# Minibinder substitutions against Braconidae ATP synthase factor B

The target was mitochondrial ATP synthase regulatory component factor B, from Braconidae.

Target sequence: MFELLRQGLSTSRRPLFYWLTAVFNSVSKKRIKEVGPDIACAEWLLRNGASVKWKNSTNYSNDYNSLVANVDMTKKIQGVDATDSGISHDGFPHFENCKFIEDMKLVNCVYIGDNALDHLDLLESSLKNLEISNCGNVTDKGLGSLKKLSNLKILKLSKLQAIQDLKMAQNNLTKSLPNCQIIIE

Starting binder sequence: MSKELKELIELLEIYKIFIDYVKELEESDDDNKELYKFILKNLKKDVEEVIKKAEEAIRRANQ

Predicted structure:
């Protein structure tokens, strides 16, 4: 559904995408209770065009229909690839109680800004590898929020046009996260 | 049929699919029921605007 609607990004389709984003990023506590946090989070991610890598799997999956038809509550998310997806901060509460997410890519995510990065502390205990690239609403403030990710090992940053002082941001993050390799491209 | 009219018809089909989906969510997701009601109201208004544009495109094609 998201891919079909994305193909029509004309001016006359902007109101539709606004409502689509609101619906697809909503959080249902009832659904989380029914299927558990990892499955509910995967449903949110996949309906917005992201992919997930399950723990003990080698490949990323984007098959929303199979996910909802064959619920397996033993599956735990290990990786998130949100490249070109429609996720927004409204959906990030889905990460609560997802205990195994180690890898995350936020690449070309038009709705991702500083508020979304504030929510990543929900993943503090597990997140090790984070890439943020070409997310035009991420500012120096949003990068500052990453200081809370004490288990982060690799932080890759590129194409962040709203950053005003990248050297200062890097220095501050290096002080807060001395064991994290920060890669800027 | 004009290229404009084809695009408007495709847009109406997308609206129909999305409206049906939000109606299903309104019925099954009590946590966001009022949000879905509000969204459905606005989607119906958007559909009315698209229909008006399609009617204009038909009139232009009959000139």
């Amino acid at each position: 559904m998201f891919e079909l609607l994305r193909q029509g990004l004309s001016t006359s389709r902007r109101p539709l995408f606004y409502w689509l984003t609101a619906v697809f990023n909503s959080v249902s506590k009832k659904r989380i209770k029914e299927v558990g946090p990892d499955i509910a989070c995967a449903e949110w991610l996949l309906r917005n065009g992201a992919s997930v890598k399950w723990k003990n799997s080698t490949n990323y999956s984007n098959d929303y229909n199979s996910l909802v038809a064959n619920v397996d509550m033993t599956k735990k998310i290990q990786g998130v690839d949100a490249t070109d997806s429609g996720i927004s901060h409204d959906g990030f509460p889905h990460f609560e109680n997802c205990k195994f997410i180690e890898d995350m890519k936020l690449v070309n995510c038009v709705y991702i800004g500083d508020n979304a990065l504030d929510h990543l502390d929900l993943l503090e205990s597990s997140l090790k590898n984070l890439e943020i690239s070409n997310c035009g609403n991420v500012t120096d403030k949003g990068l500052g929020s990453l200081k809370k990710l004490s288990n982060l090992k690799i932080l890759k940053l590129s194409k962040l046009q709203a950053i005003q002082d990248l050297k200062m941001a890097q220095n501050n993050l290096t002080k807060s996260l001395p064991n994290c390799q920060i890669i800027i491209e | 049929m004009s290229k404009e009219l084809k695009e408007l018809i495709e847009l109406l089909e997308i609206y129909k699919i999305f409206i049906d989906y939000v109606k299903e969510l309104e019925e099954s997701d009590d946590d966001n029921k009022e949000l879905y009601k509000f969204i459905l109201k606005n989607l119906k208004k958007d559909v009315e605007e698209v229909i008006k544009k399609a009617e204009e495109a038909i009139r232009r094609a009959n000139q």

All structures were computer models, and every effect on binding was predicted from them rather than measured.

## Round 1: L to Y at position 25

Binder L25, in the first helix, only grazed target V23. Replacing it with Y was predicted to be severely damaging, and the starting sequence remained the working design. The variant could not be placed reliably on the target, so a lack of room for the ring was only a possible explanation.

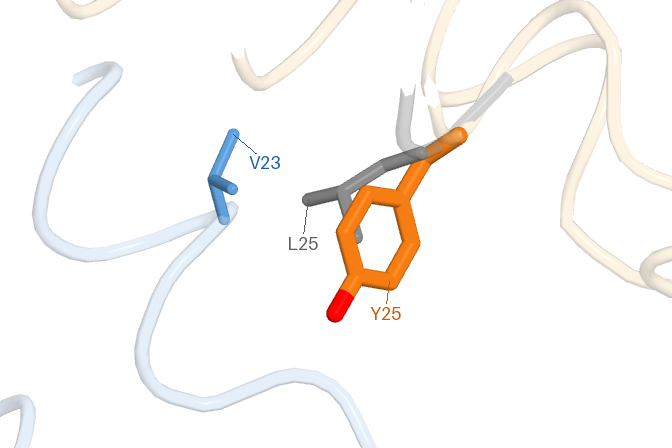
L to Y at position 25 near target V23, overlaid on the earlier pose, with the old side chain gray, the new one orange and the target blue. Dashes in these pictures mark polar contacts in a single prediction; a bond that most other predictions lack is treated as absent in the text.

## Round 2: I to V at position 39

In the second helix, binder I39 rested against target W19 and V23. Shortening it to V was predicted to be advantageous, and V39 entered the working design. It kept both contacts with one carbon fewer, which suggested that a compact hydrophobic side chain fitted this spot more comfortably.

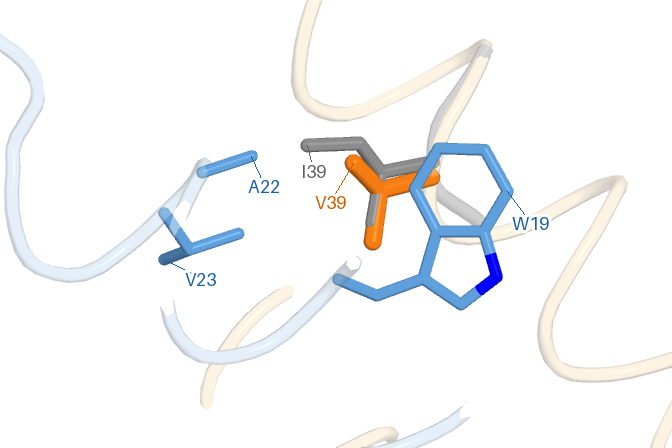
I to V at position 39, with target W19, A22 and V23.

## Round 3: L to Y at position 25

Binder L25, still at the edge of target V23, was changed to Y with V39 present. The substitution was predicted to be highly damaging and was dropped. Y25 lay against target V23, but binder F18 lost target L5 and V23, and binder I17 lost target L5. The larger ring probably made its contact at the expense of existing packing.

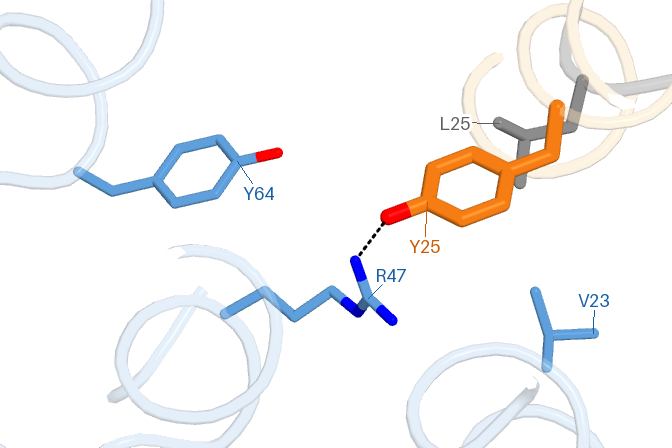
L to Y at position 25, with target V23, R47 and Y64.

## Round 4: I to A at position 17

Binder I17, in the first helix, touched target M1 and L5. Trimming it to A was predicted to be tolerated, with little net change, and the working design kept I17. A17 had no consistent partner, but binder I14 picked up target L5, perhaps offsetting the loss.

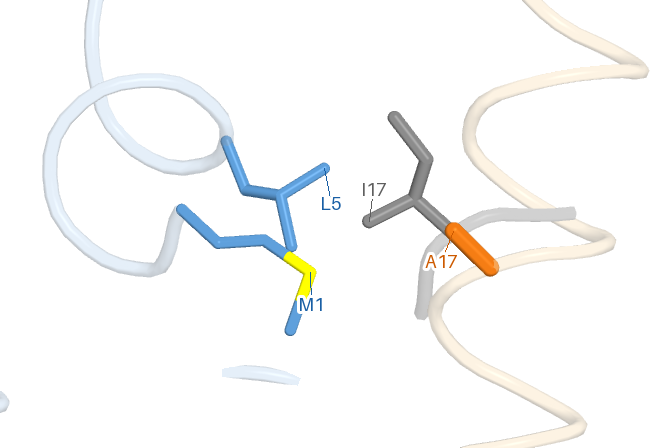
I to A at position 17, with target M1 and L5.

## Round 5: V to M at position 39

M replaced binder V39, which sat against target W19 and V23. The predicted effect was strongly damaging, so V39 stayed. No dependable binding arrangement emerged. Together with the preference for V over I, this suggested a space too tight for a long side chain.

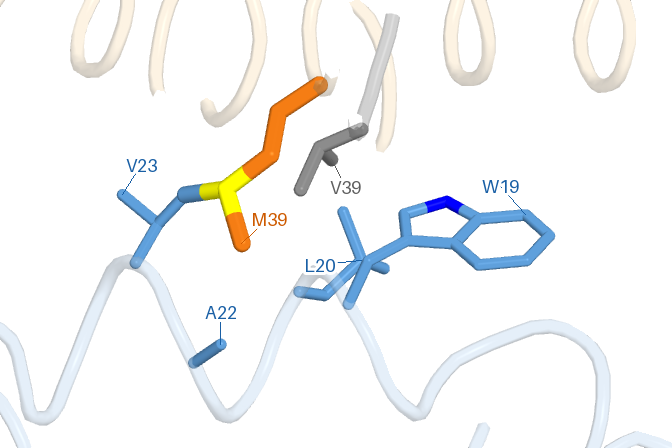
V to M at position 39, with target W19, L20, A22 and V23.

## Round 6: K to E at position 6

Binder K6, early in the first helix, had no lasting contact with the target. Reversing its charge with E was predicted to be tolerated but brought no gain, and it was not carried forward. E6 also found no partner, which probably explained the indifference.

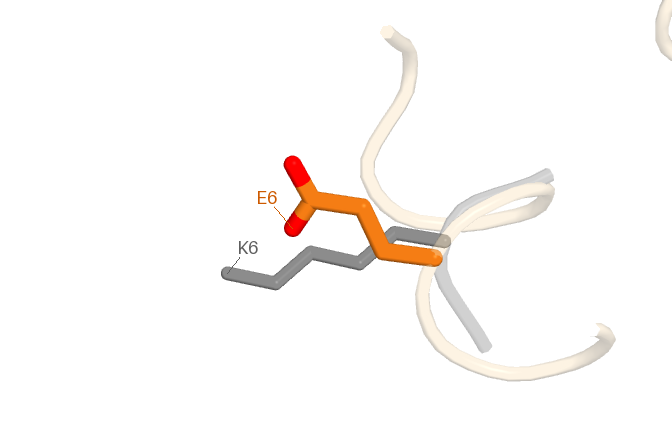
K to E at position 6, with no target residue near enough to draw.

## Round 7: D to N at position 29 and Y to F at position 36

Binder D29, in the loop, hydrogen-bonded to target S28. Binder Y36, in the second helix, touched target V23 and hydrogen-bonded to target S26. Changing them to N and F together was predicted to be advantageous, and both joined the working design.

F36 kept the contact with target V23 but lacked the hydroxyl for a hydrogen bond, and N29 had no regular partner. A hydrogen bond from binder D46 to target W19 also disappeared. These losses did not explain the gain, and neither substitution could be credited alone.

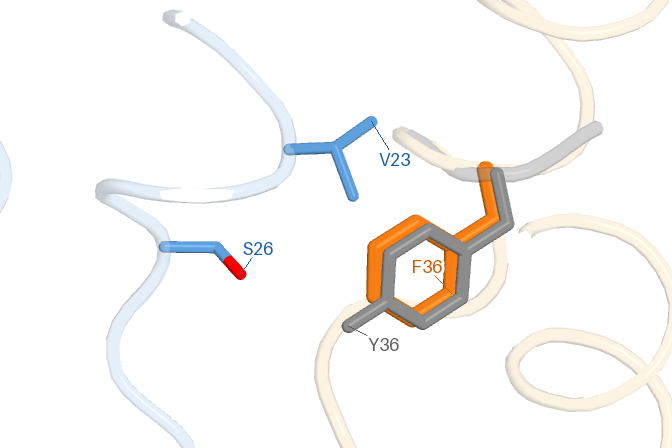
Y to F at position 36, with target V23 and S26.

## Round 8: I to L at position 14

In the working design, I14 of the binder's first helix lay against target G8 and L9. Its isomer L was predicted to be advantageous and was adopted. L14 met target L5 and R13 instead, while binder L11 gained target S12 and binder I17 lost target L5. Branching farther from the backbone may have suited this surface better, and leucine's greater preference for helices may also have helped.

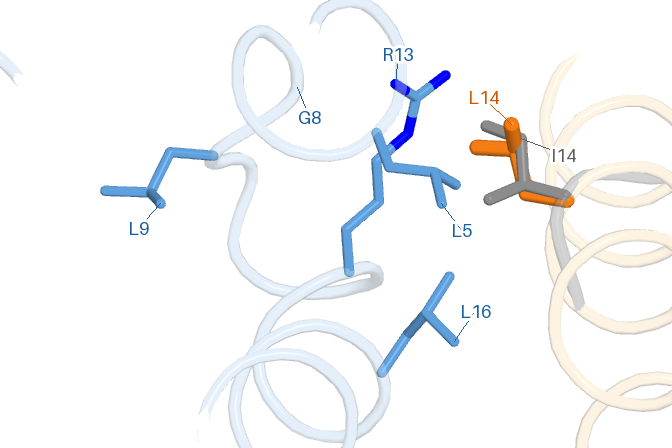
I to L at position 14, with target L5, G8, L9, R13 and L16.

## Round 9: L to W at position 35

Binder L35, in the second helix, brushed target A22 and S26. Introducing W was predicted to be very damaging, and L35 was retained. The modelled complex was too uncertain to assign contacts. The bulky indole may have needed more room than this edge of the interface offered.

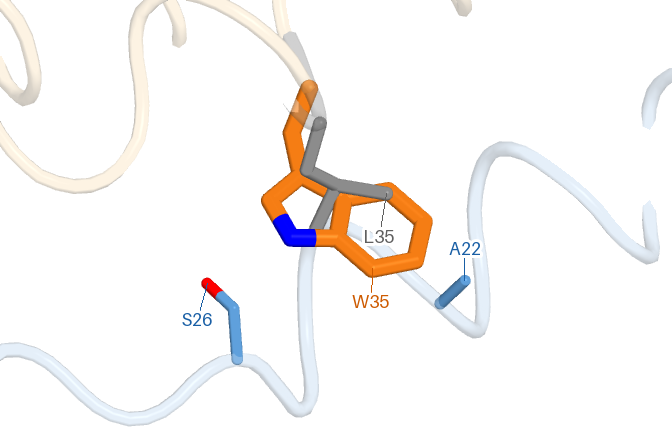
L to W at position 35, with target A22 and S26.

## Round 10: L to K at position 11 and F to I at position 18

Along the first helix, binder L11 touched target S12 and R13, while binder F18 nestled among target L16, W19, L20 and V23. Substituting K and I, respectively, was predicted to be severely damaging, and neither was kept. The variant had no well-defined placement. Removing the ring from a hydrophobic patch or putting a positive charge near target R13 could each have contributed.

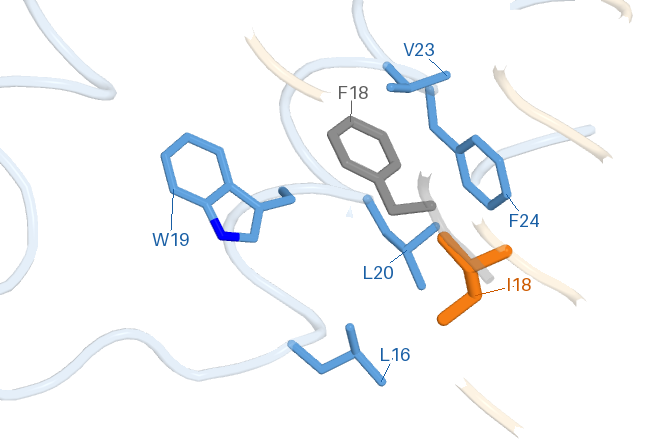
F to I at position 18, with target L16, W19, L20, V23 and F24.

## Round 11: L to V at position 14 and D to L at position 46

Binder L14 contacted target L5 and R13, and binder D46, in the second helix, skimmed target P15 and W19. With V and L in their places, the prediction was heavily damaging, leaving the working design unchanged. No trustworthy interface was modelled. Shorter reach at position 14 and loss of the acidic group at position 46 were both plausible causes.

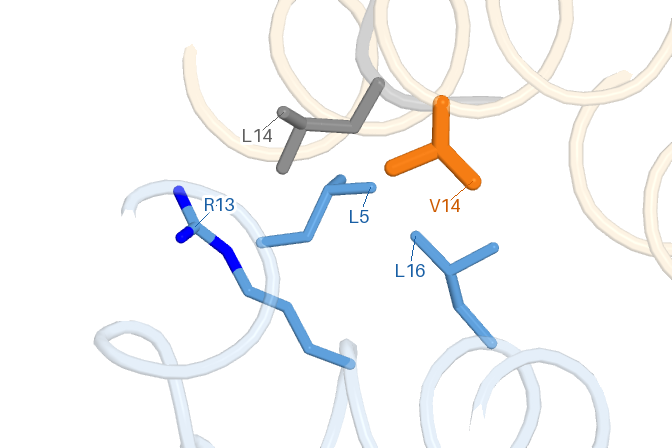
L to V at position 14, overlaid on the earlier pose, with target L5, R13 and L16.

## Round 12: L to A at position 14 and N to Y at position 42

Here A replaced binder L14, the partner of target L5 and R13, and Y replaced binder N42, which leaned on target W19 from the second helix. The pair was predicted to be strongly damaging and was set aside. The binder's position became uncertain. A gap at position 14, crowding at position 42, or both might have been responsible.

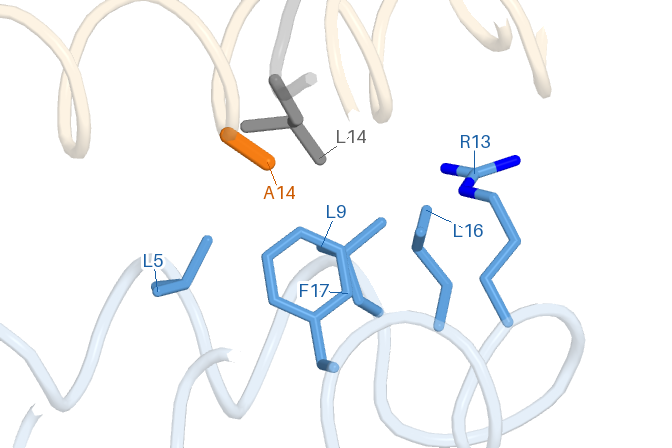
L to A at position 14, with target L5, L9, R13, L16 and F17.

## Round 13: L to A at position 43

Binder L43, in the second helix, also bordered target W19. Reducing it to A was predicted to be tolerated, without a clear benefit, so L43 remained. A43 scarcely reached target W19, suggesting that this contact was dispensable while other binder residues surrounded the ring.

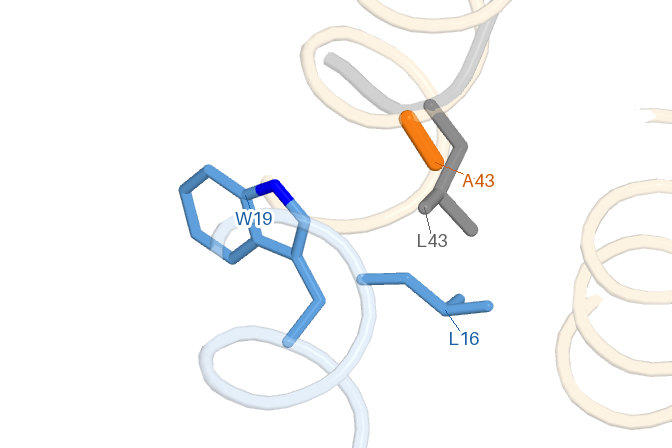
L to A at position 43, with target L16 and W19.

## Round 14: L to V at position 14 and V to L at position 22

Two first-helix residues traded identities: binder L14, against target L5 and R13, and binder V22, against target V23. Predicted to be highly damaging, the exchange was not adopted.

V14 touched target L5 and L16 but not R13, and L22 still met target V23. Binder L11 lost target S12, while binder I17 regained target L5. The shorter V14 or the larger L22 may have shifted the helix, but their effects were not separated.

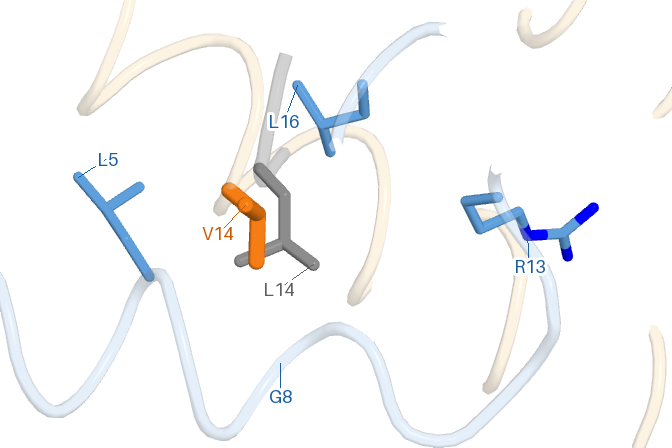
L to V at position 14, with target L5, G8, R13 and L16.

## Round 15: D to V at position 46

Binder D46, in marginal contact with target P15 and W19, was changed to V alone. This was predicted to be very damaging, and D46 stayed. No reliable complex was obtained, and the sparse original contacts did not account for so large an effect. The position may have favored a polar side chain, which would also fit round 11.

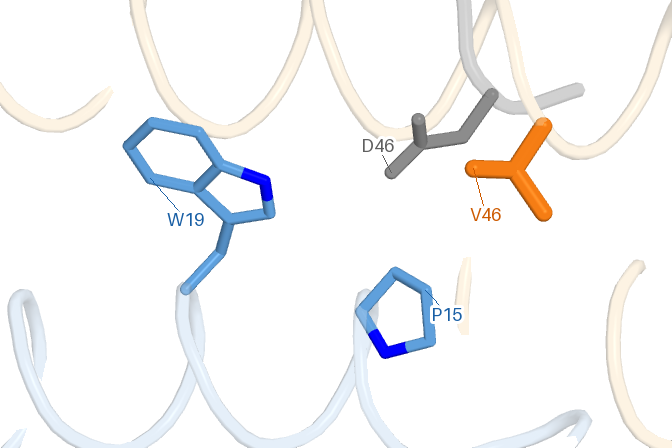
D to V at position 46, overlaid on the earlier pose, with target P15 and W19.

## Round 16: K to E at position 45

Binder K45, in the second helix, had no persistent target partner. A switch to E was predicted to be tolerated and essentially neutral, and the working design kept K45. E45 likewise made no stable contact, so its charge probably mattered little.

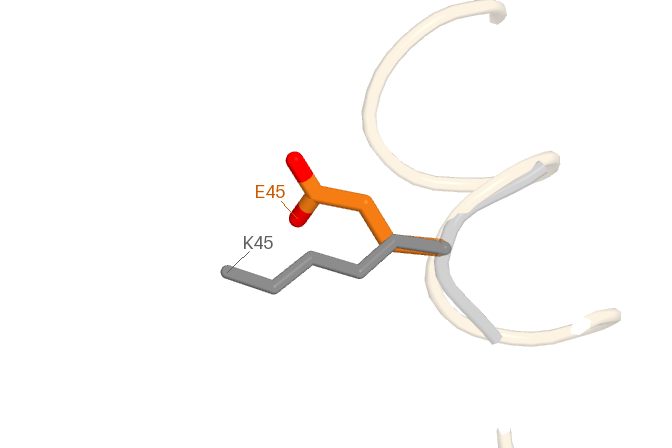
K to E at position 45, with no target residue close enough to show.

## Round 17: F to V at position 36

The ring of binder F36 rested on target V23. Exchanging it for V was predicted to be severely damaging, so F36 was retained. The variant lacked a credible binding arrangement. Both Y and F had reached target V23, suggesting that V was too short despite being hydrophobic.

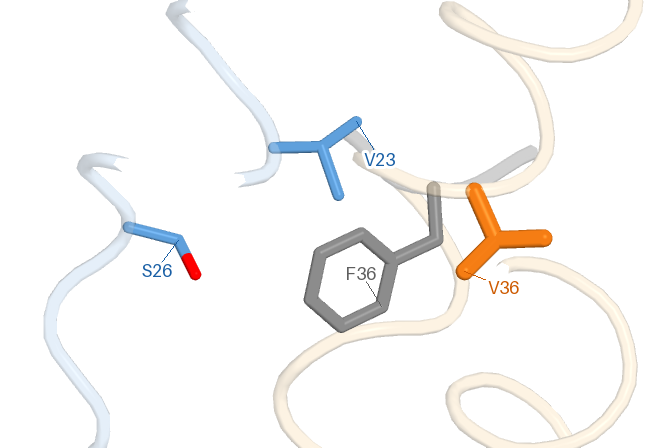
F to V at position 36, with target V23 and S26.

## The combined substitutions

The best design carried I to L at position 14, D to N at position 29, Y to F at position 36 and I to V at position 39. Together they were predicted to be highly advantageous over the start, with a confidently modelled interface.

Final binder sequence: MSKELKELIELLELYKIFIDYVKELEESNDDNKELFKFVLKNLKKDVEEVIKKAEEAIRRANQ

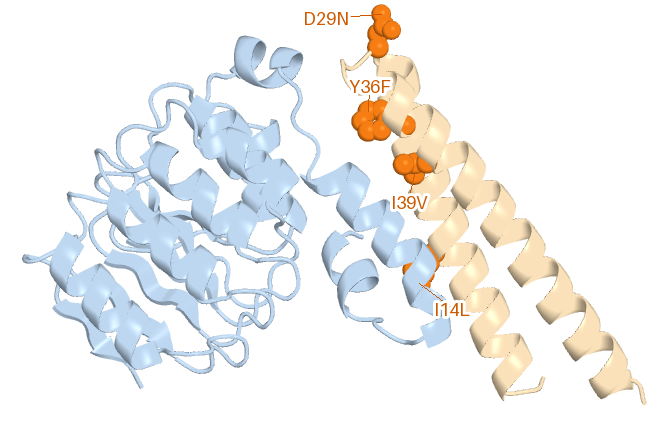
The final complex, with the target pale blue, the binder pale orange and the side chains that differ from the start as orange spheres.

## What the predictions favored

The predictions favored closely fitted, mostly hydrophobic packing around target W19 and V23. Binder F18 and V39 touched both, V22 and F36 covered target V23, and binder F38, N42 and L43 flanked target W19. Compact V was preferred at position 39, an aromatic ring at position 36, and L at position 14, facing target L5 and R13. Binder L11 and F18 appeared worth preserving, although they were only changed together.

The loop supplied hydrogen bonds, from binder S28, D30, D31 and N32 to the target stretch from V27 to K30, though these four were never varied. Alanine at position 17 or 43 and charge reversal at position 6 or 45 made little predicted difference.

The predictions argued against large rings at positions 25 and 35, M at position 39, and V at position 36 or 46. Every pair that shortened L14 was also disfavored. Light contact with this target was a poor guide to whether a position could accept a bulkier or more hydrophobic side chain.